# Editing a minibinder against a Bacteroidota cytoplasmic protein

The target is a cytoplasmic protein from Bacteroidota, or possibly one domain of it.

Target sequence: MEELHPEILKEICQVEMPFGKYKGTILADLPISYLEWFHRQGMPKGKLGMQLSTIYEIKLNGLMDLLAPIRGKVREEKMKRKVYRF

Starting binder: SPNMTKRERLEVKLAKLERLYVVLSALIKARQALLAEAEGKIASDAVGEDEKAKIRKTYRKTMATLKKAQRKEARALRKIKEVEGQLKALD

Structure prediction before any mutation:
Amino acid sequence: MEELHPEILKEICQVEMPFGKYKGTILADLPISYLEWFHRQGMPKGKLGMQLSTIYEIKLNGLMDLLAPIRGKVREEKMKRKVYRF
Amino acid sequence: SPNMTKRERLEVKLAKLERLYVVLSALIKARQALLAEAEGKIASDAVGEDEKAKIRKTYRKTMATLKKAQRKEARALRKIKEVEGQLKALD
């Protein structure tokens, strides 16, 4: 049974969909119907596919409330980096 | 699929349970890291009481959902073991 590193949870909260109908949308915000389409057709290869599979599983099992603190942390970290880059 | 064998159905079920278990394990680990960070800030003399109050509120929310996540993880693991046993019985 393989292990999923918690870093992927941060990634799905900040990485944007790189193509398609929802290009530019944060992966965690993708509609379940769109994720289900990928599930039926086959997830993209590589890191994007793992990210999409992870958020699909989270939404499918009603686990988005468990993701919320991570989303808040990612937003907080992004705000700090913008301020310090002056 | 209506045309899958019993073994194929069990293998699909096992794969779904394993994905759920892996995601839950990652969510639990991430929550534990957030709790440890919050504990450090609450203990720090460098953090003001107004900020500590906000951290304690978030800490309580995070702790409350951690137990829920751990119960879900344990349930998924039990189901995994059951399906593994059913697959072994087909051999």

Nothing here is measured: every structure and every effect on binding is a computed prediction.

## The central hydrophobic patch and its surroundings

Does A26I/T65V improve, impair or maintain binding? It is predicted to impair it. On binder helix 1, Ile26 keeps alanine's contact with target Leu4 and adds Leu9. On helix 2, Val65 rests against target Leu66, which threonine only grazes. However, binder Tyr21 leaves target Met1, binder Lys29 loses its salt bridge to target Glu3, and binder Arg31 loses its hydrogen bond to the target's Leu66 backbone. The new packing may disturb the fit elsewhere. Only improvements are carried forward, so the starting binder remains the parent sequence.

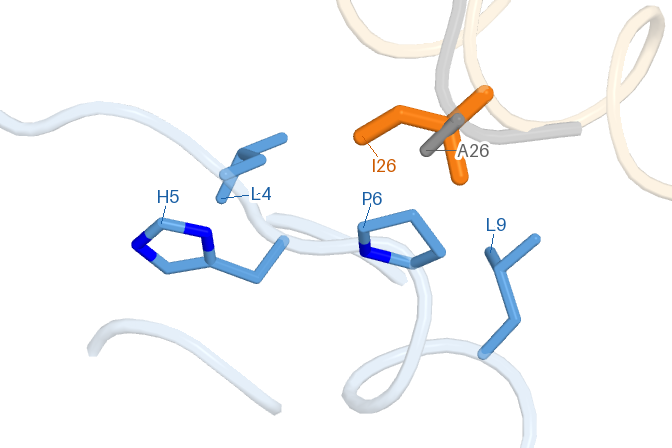
A26I beside target Leu4, His5, Pro6 and Leu9, with the old side chain gray, the new one orange and target residues blue. Dashes in these pictures mark polar contacts in a single prediction; the text counts only contacts that most of the models share.

Suppose K29E/E37R were present: would the binder be poorer? Yes, it is predicted to be far poorer. In the parent sequence, Lys29 and Glu37 on helix 1 form salt bridges with target Glu3 and Lys73, respectively. Reversing their charges plausibly turns attraction into repulsion, although the mutant cannot be placed reliably on the target.

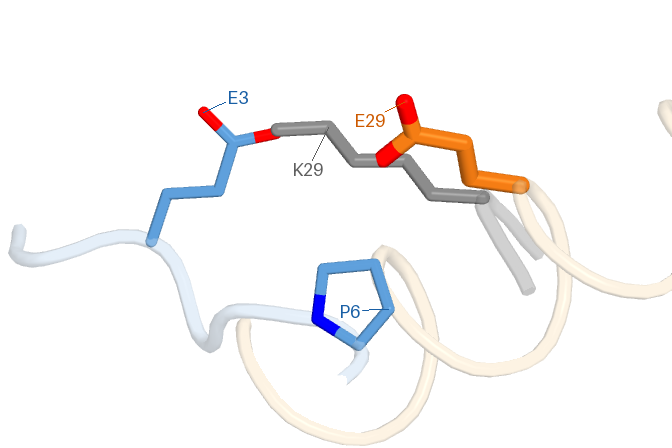
K29E with target Glu3 and Pro6.

Does E37T/K72N favor or disfavor binding? It strongly disfavors modelled binding. Thr37 cannot form the salt bridge to target Lys73, and Asn72 on helix 2 lacks the long lysine stem that lies against target Leu63. No dependable complex emerges, and either loss could be responsible.

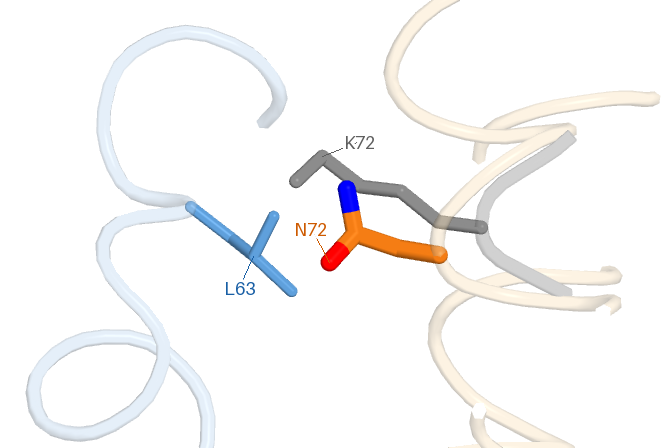
K72N with target Leu63.

Does D50E cost anything in binding? No, binding is expected to hold. Neither aspartate nor the longer glutamate makes lasting contact with the target from this helix 2 position, which probably explains the tolerance.

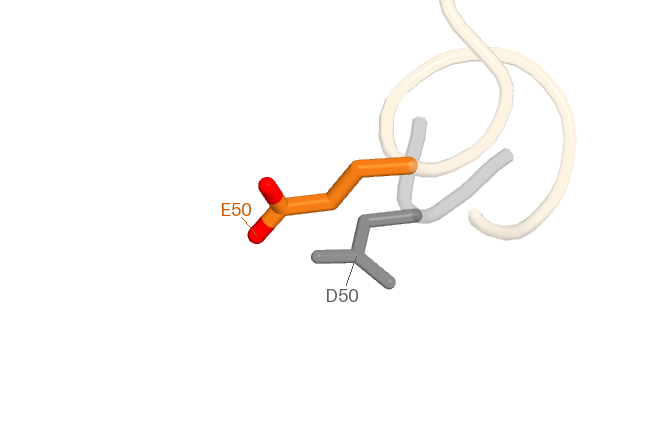
D50E, with no target residue near enough to draw.

What is the call on L27F: keep, cut or indifferent? Indifferent, as predicted binding is about flat. Binder Leu27, on helix 1, sits among target Leu9, Leu63, Leu66 and Leu67, and phenylalanine also reaches Ile58 and Ile70. In exchange, binder Val23 and Ala30 lose their respective contacts with target Glu57 and Ile70, and binder Arg31 releases the backbone of target Asp65. The patch seems to accept a ring, with gains and losses cancelling.

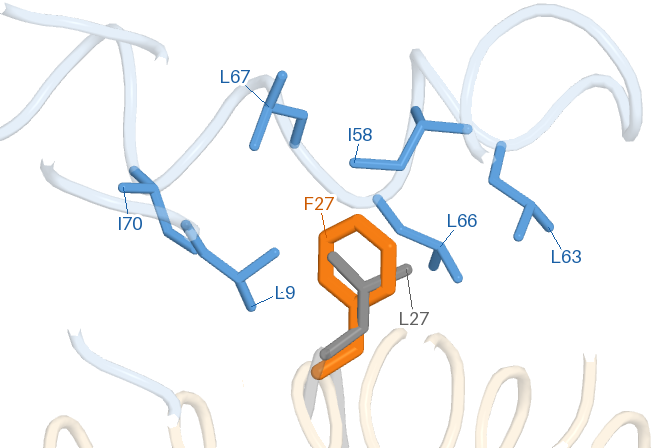
L27F among target Leu9, Ile58, Leu63, Leu66, Leu67 and Ile70.

Which way does L27I/L34M shift affinity? Neither way appreciably, according to the prediction. Binder Ile27 keeps target Leu9 and Leu66 but gives up Leu63 and Leu67, and the bond from binder Arg31 to target Asp65 disappears. Farther along helix 1, Met34 covers target Pro69 and Lys73 as leucine does. Keeping these positions hydrophobic and similar in size appears sufficient here.

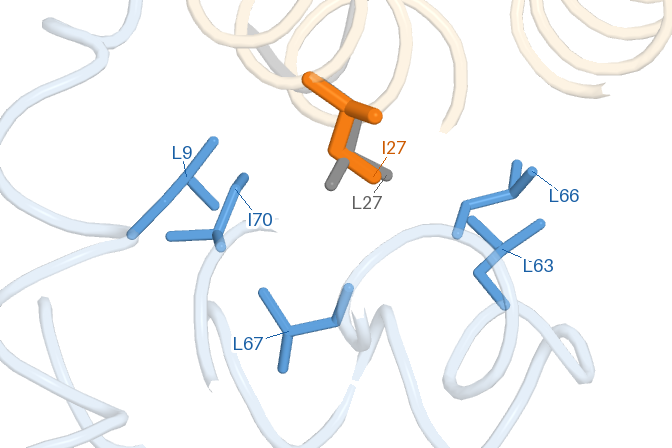
L27I among target Leu9, Leu63, Leu66, Leu67 and Ile70.

## Around target Leu63 and along helix 1

Is L24R likely to improve, impair or maintain binding? The prediction is that it impairs binding. Binder Leu24, on helix 1, lies against target Leu63, whereas Arg24 forms a salt bridge with target Glu57 and the binder docks differently. A charge appears ill suited to this hydrophobic spot, even when it finds a partner elsewhere.

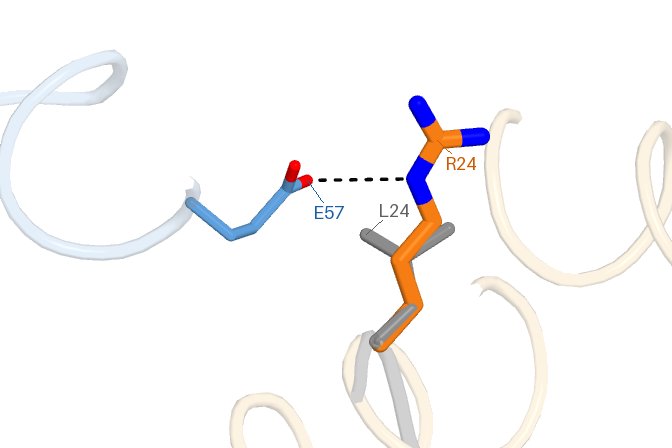
L24R with target Glu57, the old binder superimposed on the new pose.

With L24M/A69D in place, would the binder be poorer? Yes, its computed binding falls. Binder Met24 only brushes target Leu63, while Asp69 on helix 2 puts a charge against target Leu66, where alanine was. Binder Arg31 loses its hydrogen bonds to the target backbone, and binder Lys68 its salt bridge to target Asp65. New contacts with target Glu2 and Ile58 do not compensate. Looser packing, a poorly hydrated carboxylate or both may be at fault.

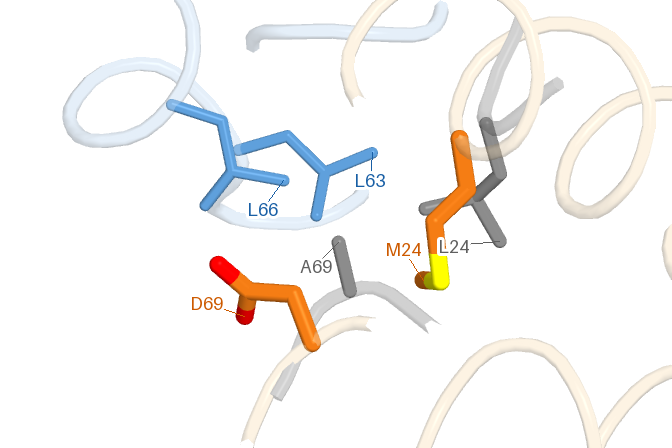
L24M/A69D with target Leu63 and Leu66.

Does E18D/E37M work for or against binding? Against it, in the prediction. Shortening binder Glu18 on helix 1 removes its steady contact with target Met1, and binder Met37 merely skims target Lys73 in place of a salt bridge. Binder Lys68 and Lys72 also let go of target Asp65 and Leu63, although binder Leu27 gains target Ile58. Lost reach and lost charge pairing may both contribute.

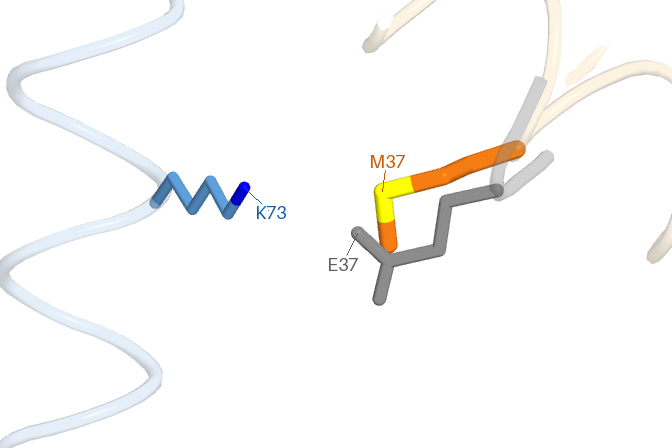
E37M with target Lys73.

Is any binding lost with L20F? Essentially none is expected to be. On helix 1, Phe20 keeps leucine's contact with target Asn61 and extends to target Leu63, which binder Leu24 no longer covers. Binder Leu27 gains target Ile58. The salt bridge from binder Lys68 disappears, but so does the unfavorable closeness of binder Lys41 to target Lys73. The trade looks roughly even.

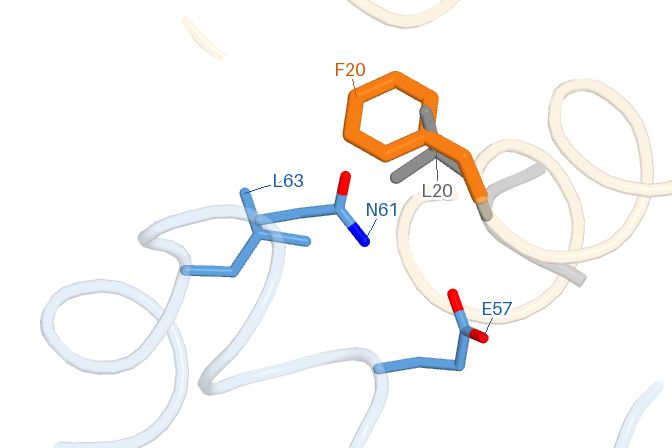
L20F with target Glu57, Asn61 and Leu63.

Should L24R/L27V be kept, cut or treated as neutral? Cut, since predicted binding worsens sharply. Both original leucines meet the hydrophobic patch around target Leu63, and the mutant has no trustworthy bound arrangement. It fares worse than L24R alone, suggesting that the smaller valine removes packing that the binder still needs.

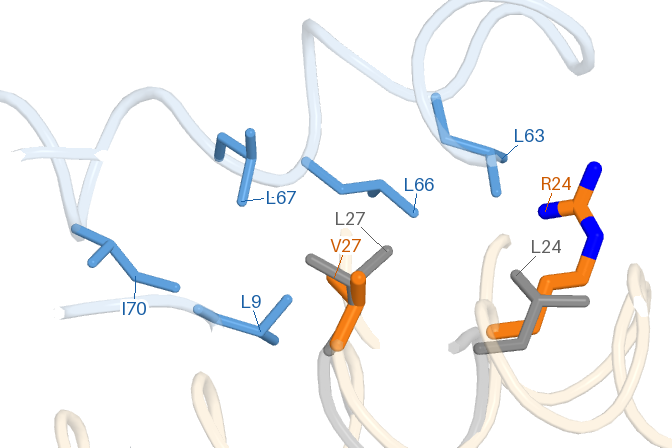
L24R/L27V with target Leu9, Leu63, Leu66, Leu67 and Ile70.

## The target's N-terminal loop and the interface edges

In which direction does V22R move affinity? Upward, by prediction. Binder Val22, on helix 1, touches target Leu4. Arginine lies along target Met1, Glu2, Glu3 and Leu4 and hydrogen-bonds to the Glu2 backbone. Its long stem and polar tip seem to suit a loop with accessible backbone groups. Elsewhere, binder Leu34 gains target Ile70, while binder Arg31 loses its bond to target Asp65. This mutant becomes the parent sequence.

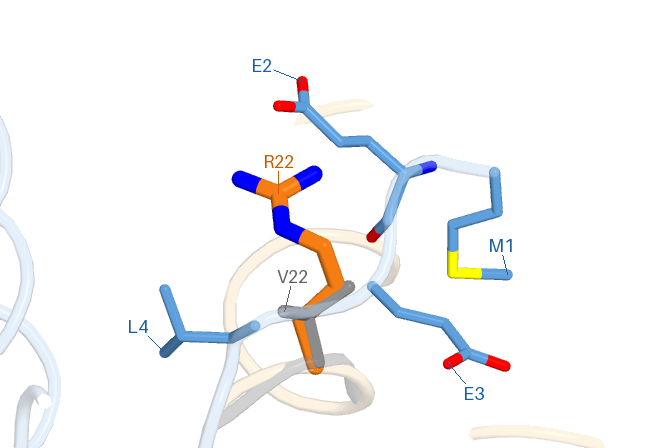
V22R along target Met1, Glu2, Glu3 and Leu4.

Would K16S/E51R strengthen, weaken or preserve binding? It is expected to weaken it. Binder position 16, on helix 1, only grazes target Glu57 as either lysine or serine. On helix 2, Arg51 removes a negative charge near target Glu76 but finds no lasting partner. Binder Arg31 regains target Asp65, and binder Leu34 loses target Ile70. These small changes do not clearly explain the decline.

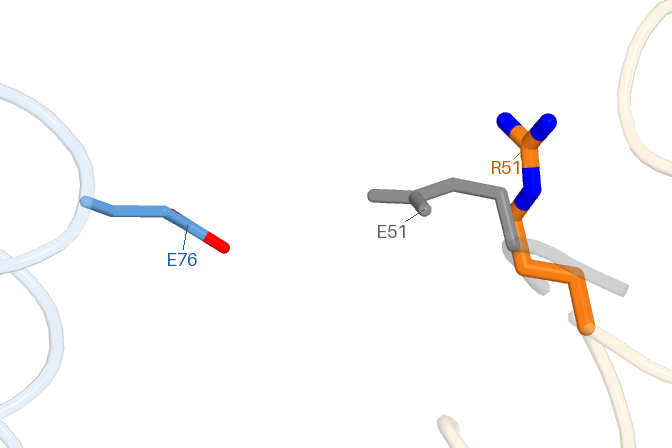
E51R with target Glu76.

If the binder carried E18W/T65L, would it be poorer? Yes, much poorer in the prediction. Binder Trp18 meets target Met1 just as glutamate does. Binder Leu65 presses on target Leu66, where threonine lightly touches Asp65 and Leu66. Binder Leu34 loses target Ile70, and binder Lys41 is no longer near target Lys73. Added bulk may be unwelcome, but the contacts do not account for so large a drop.

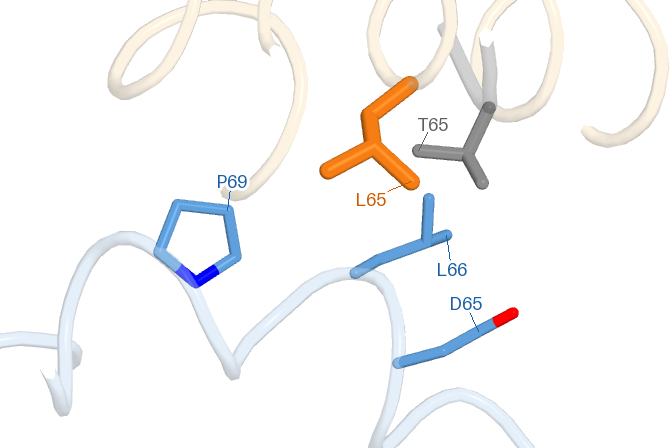
T65L with target Asp65, Leu66 and Pro69.

## The target helix around Leu66 and Pro69

Is L34Q favorable or unfavorable for binding? It is modelled as highly unfavorable. Binder Leu34 nestles against target Pro69, Ile70 and Lys73, whereas glutamine hardly reaches Pro69. Binder Thr65 settles onto target Leu66 and binder Lys41 parts from target Lys73, without making up the loss. This single edit suggests that the site needs a nonpolar side chain.

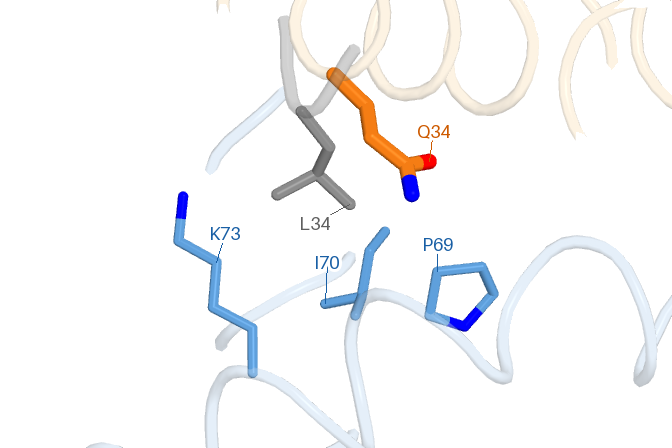
L34Q with target Pro69, Ile70 and Lys73.

Does I55T carry a cost in binding? No, computed binding stays about level. Neither side chain engages the target steadily from this helix 2 position. Binder Leu34 loses target Ile70 here too, so that contact alone is unlikely to explain the preceding declines.

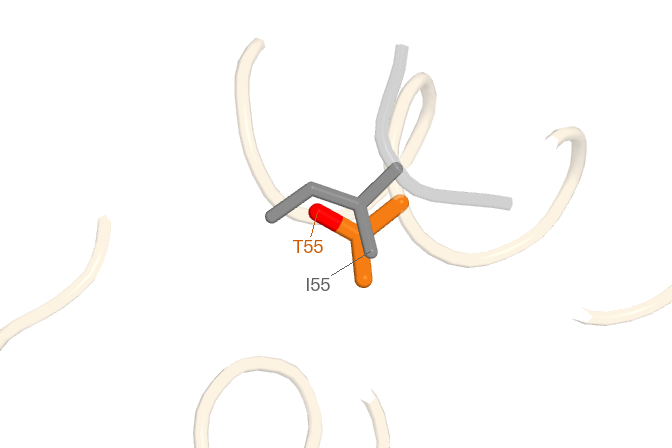
I55T, with no target residue within drawing range.

What is the verdict on L24Y/L27Y: keep, cut or indifferent? Cut, because binding is predicted to be far worse. The binder's leucines cover target Leu9, Leu63, Leu66 and Leu67, and the tyrosines yield no reliable complex. Since phenylalanine is tolerated at position 27 in the starting binder, the trouble may lie in buried hydroxyls, the change at position 24 or the combined bulk.

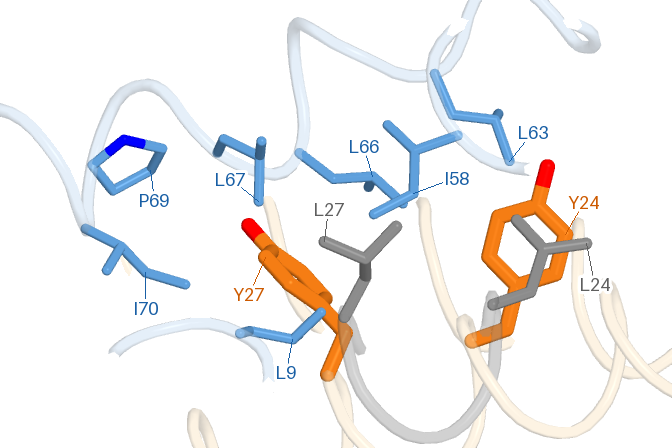
L24Y/L27Y with target residues including Leu9, Leu63, Leu66 and Leu67.

Where does K16A/R31L take affinity? Predicted affinity rises greatly. Binder Ala16 gives up a faint touch on target Glu57. On the same helix, Leu31 keeps target Pro69 but drops arginine's packing and backbone hydrogen bond with target Leu66. On helix 2, Thr65 now lies against target Leu66 and Pro69, and Lys68 against target Leu66. Removing the long arginine may let helix 2 close in, but neither edit is tested alone, so the credit belongs to the pair. Both are carried forward.

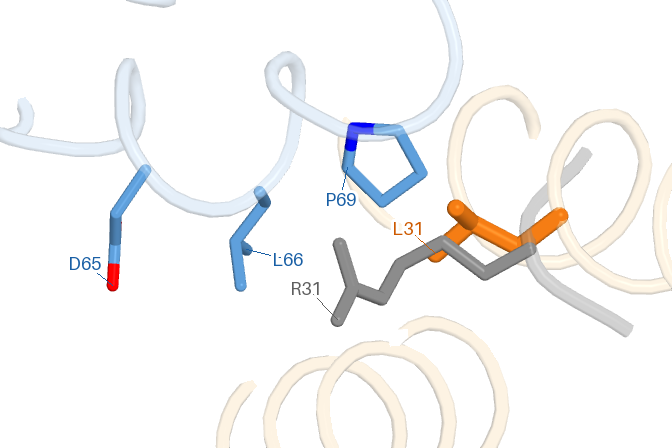
R31L with target Asp65, Leu66 and Pro69.

## The whole interface

The best design carries K16A/V22R/R31L. It is predicted to bind far better than the starting binder, with a confidently modelled interface.

Final binder: SPNMTKRERLEVKLAALERLYRVLSALIKALQALLAEAEGKIASDAVGEDEKAKIRKTYRKTMATLKKAQRKEARALRKIKEVEGQLKALD

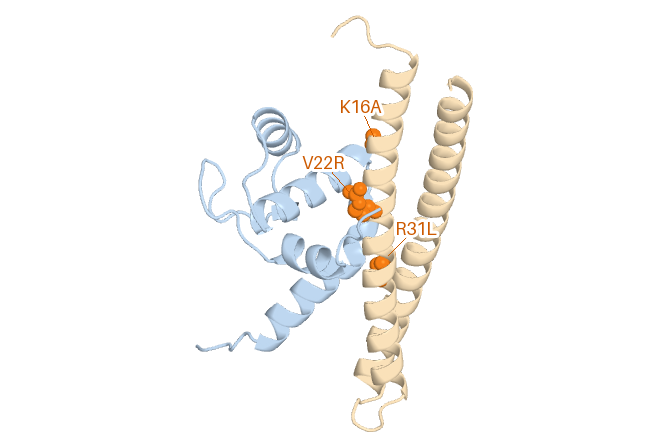
The final complex, with the target pale blue, the binder pale orange and side chains that differ from the start as orange spheres.

What does this target want from a binder? The predictions favor a hydrophobic face on helix 1, made of Val23, Leu24, Leu27, Ala30, Leu31 and Leu34, against target Leu9, Ile58, Leu63, Leu66, Leu67, Pro69 and Ile70. Binder position 27 tolerates phenylalanine, or isoleucine alongside methionine at 34. Leu31, introduced with Ala16, accompanies added packing from helix 2 through Thr65 and Lys68.

At the edges, they favor binder Arg22 reaching the backbone of the target's N-terminal loop. The best design also keeps binder Arg19, Glu37 and Lys68 paired with target Glu57, Lys73 and Asp65, respectively.

They argue most directly against arginine at binder position 24 and glutamine at 34. On the evidence of paired edits only, they also discourage replacing Glu37, putting tyrosines at 24 and 27, shrinking 27 to valine, charging 69 and changing 18 or 65.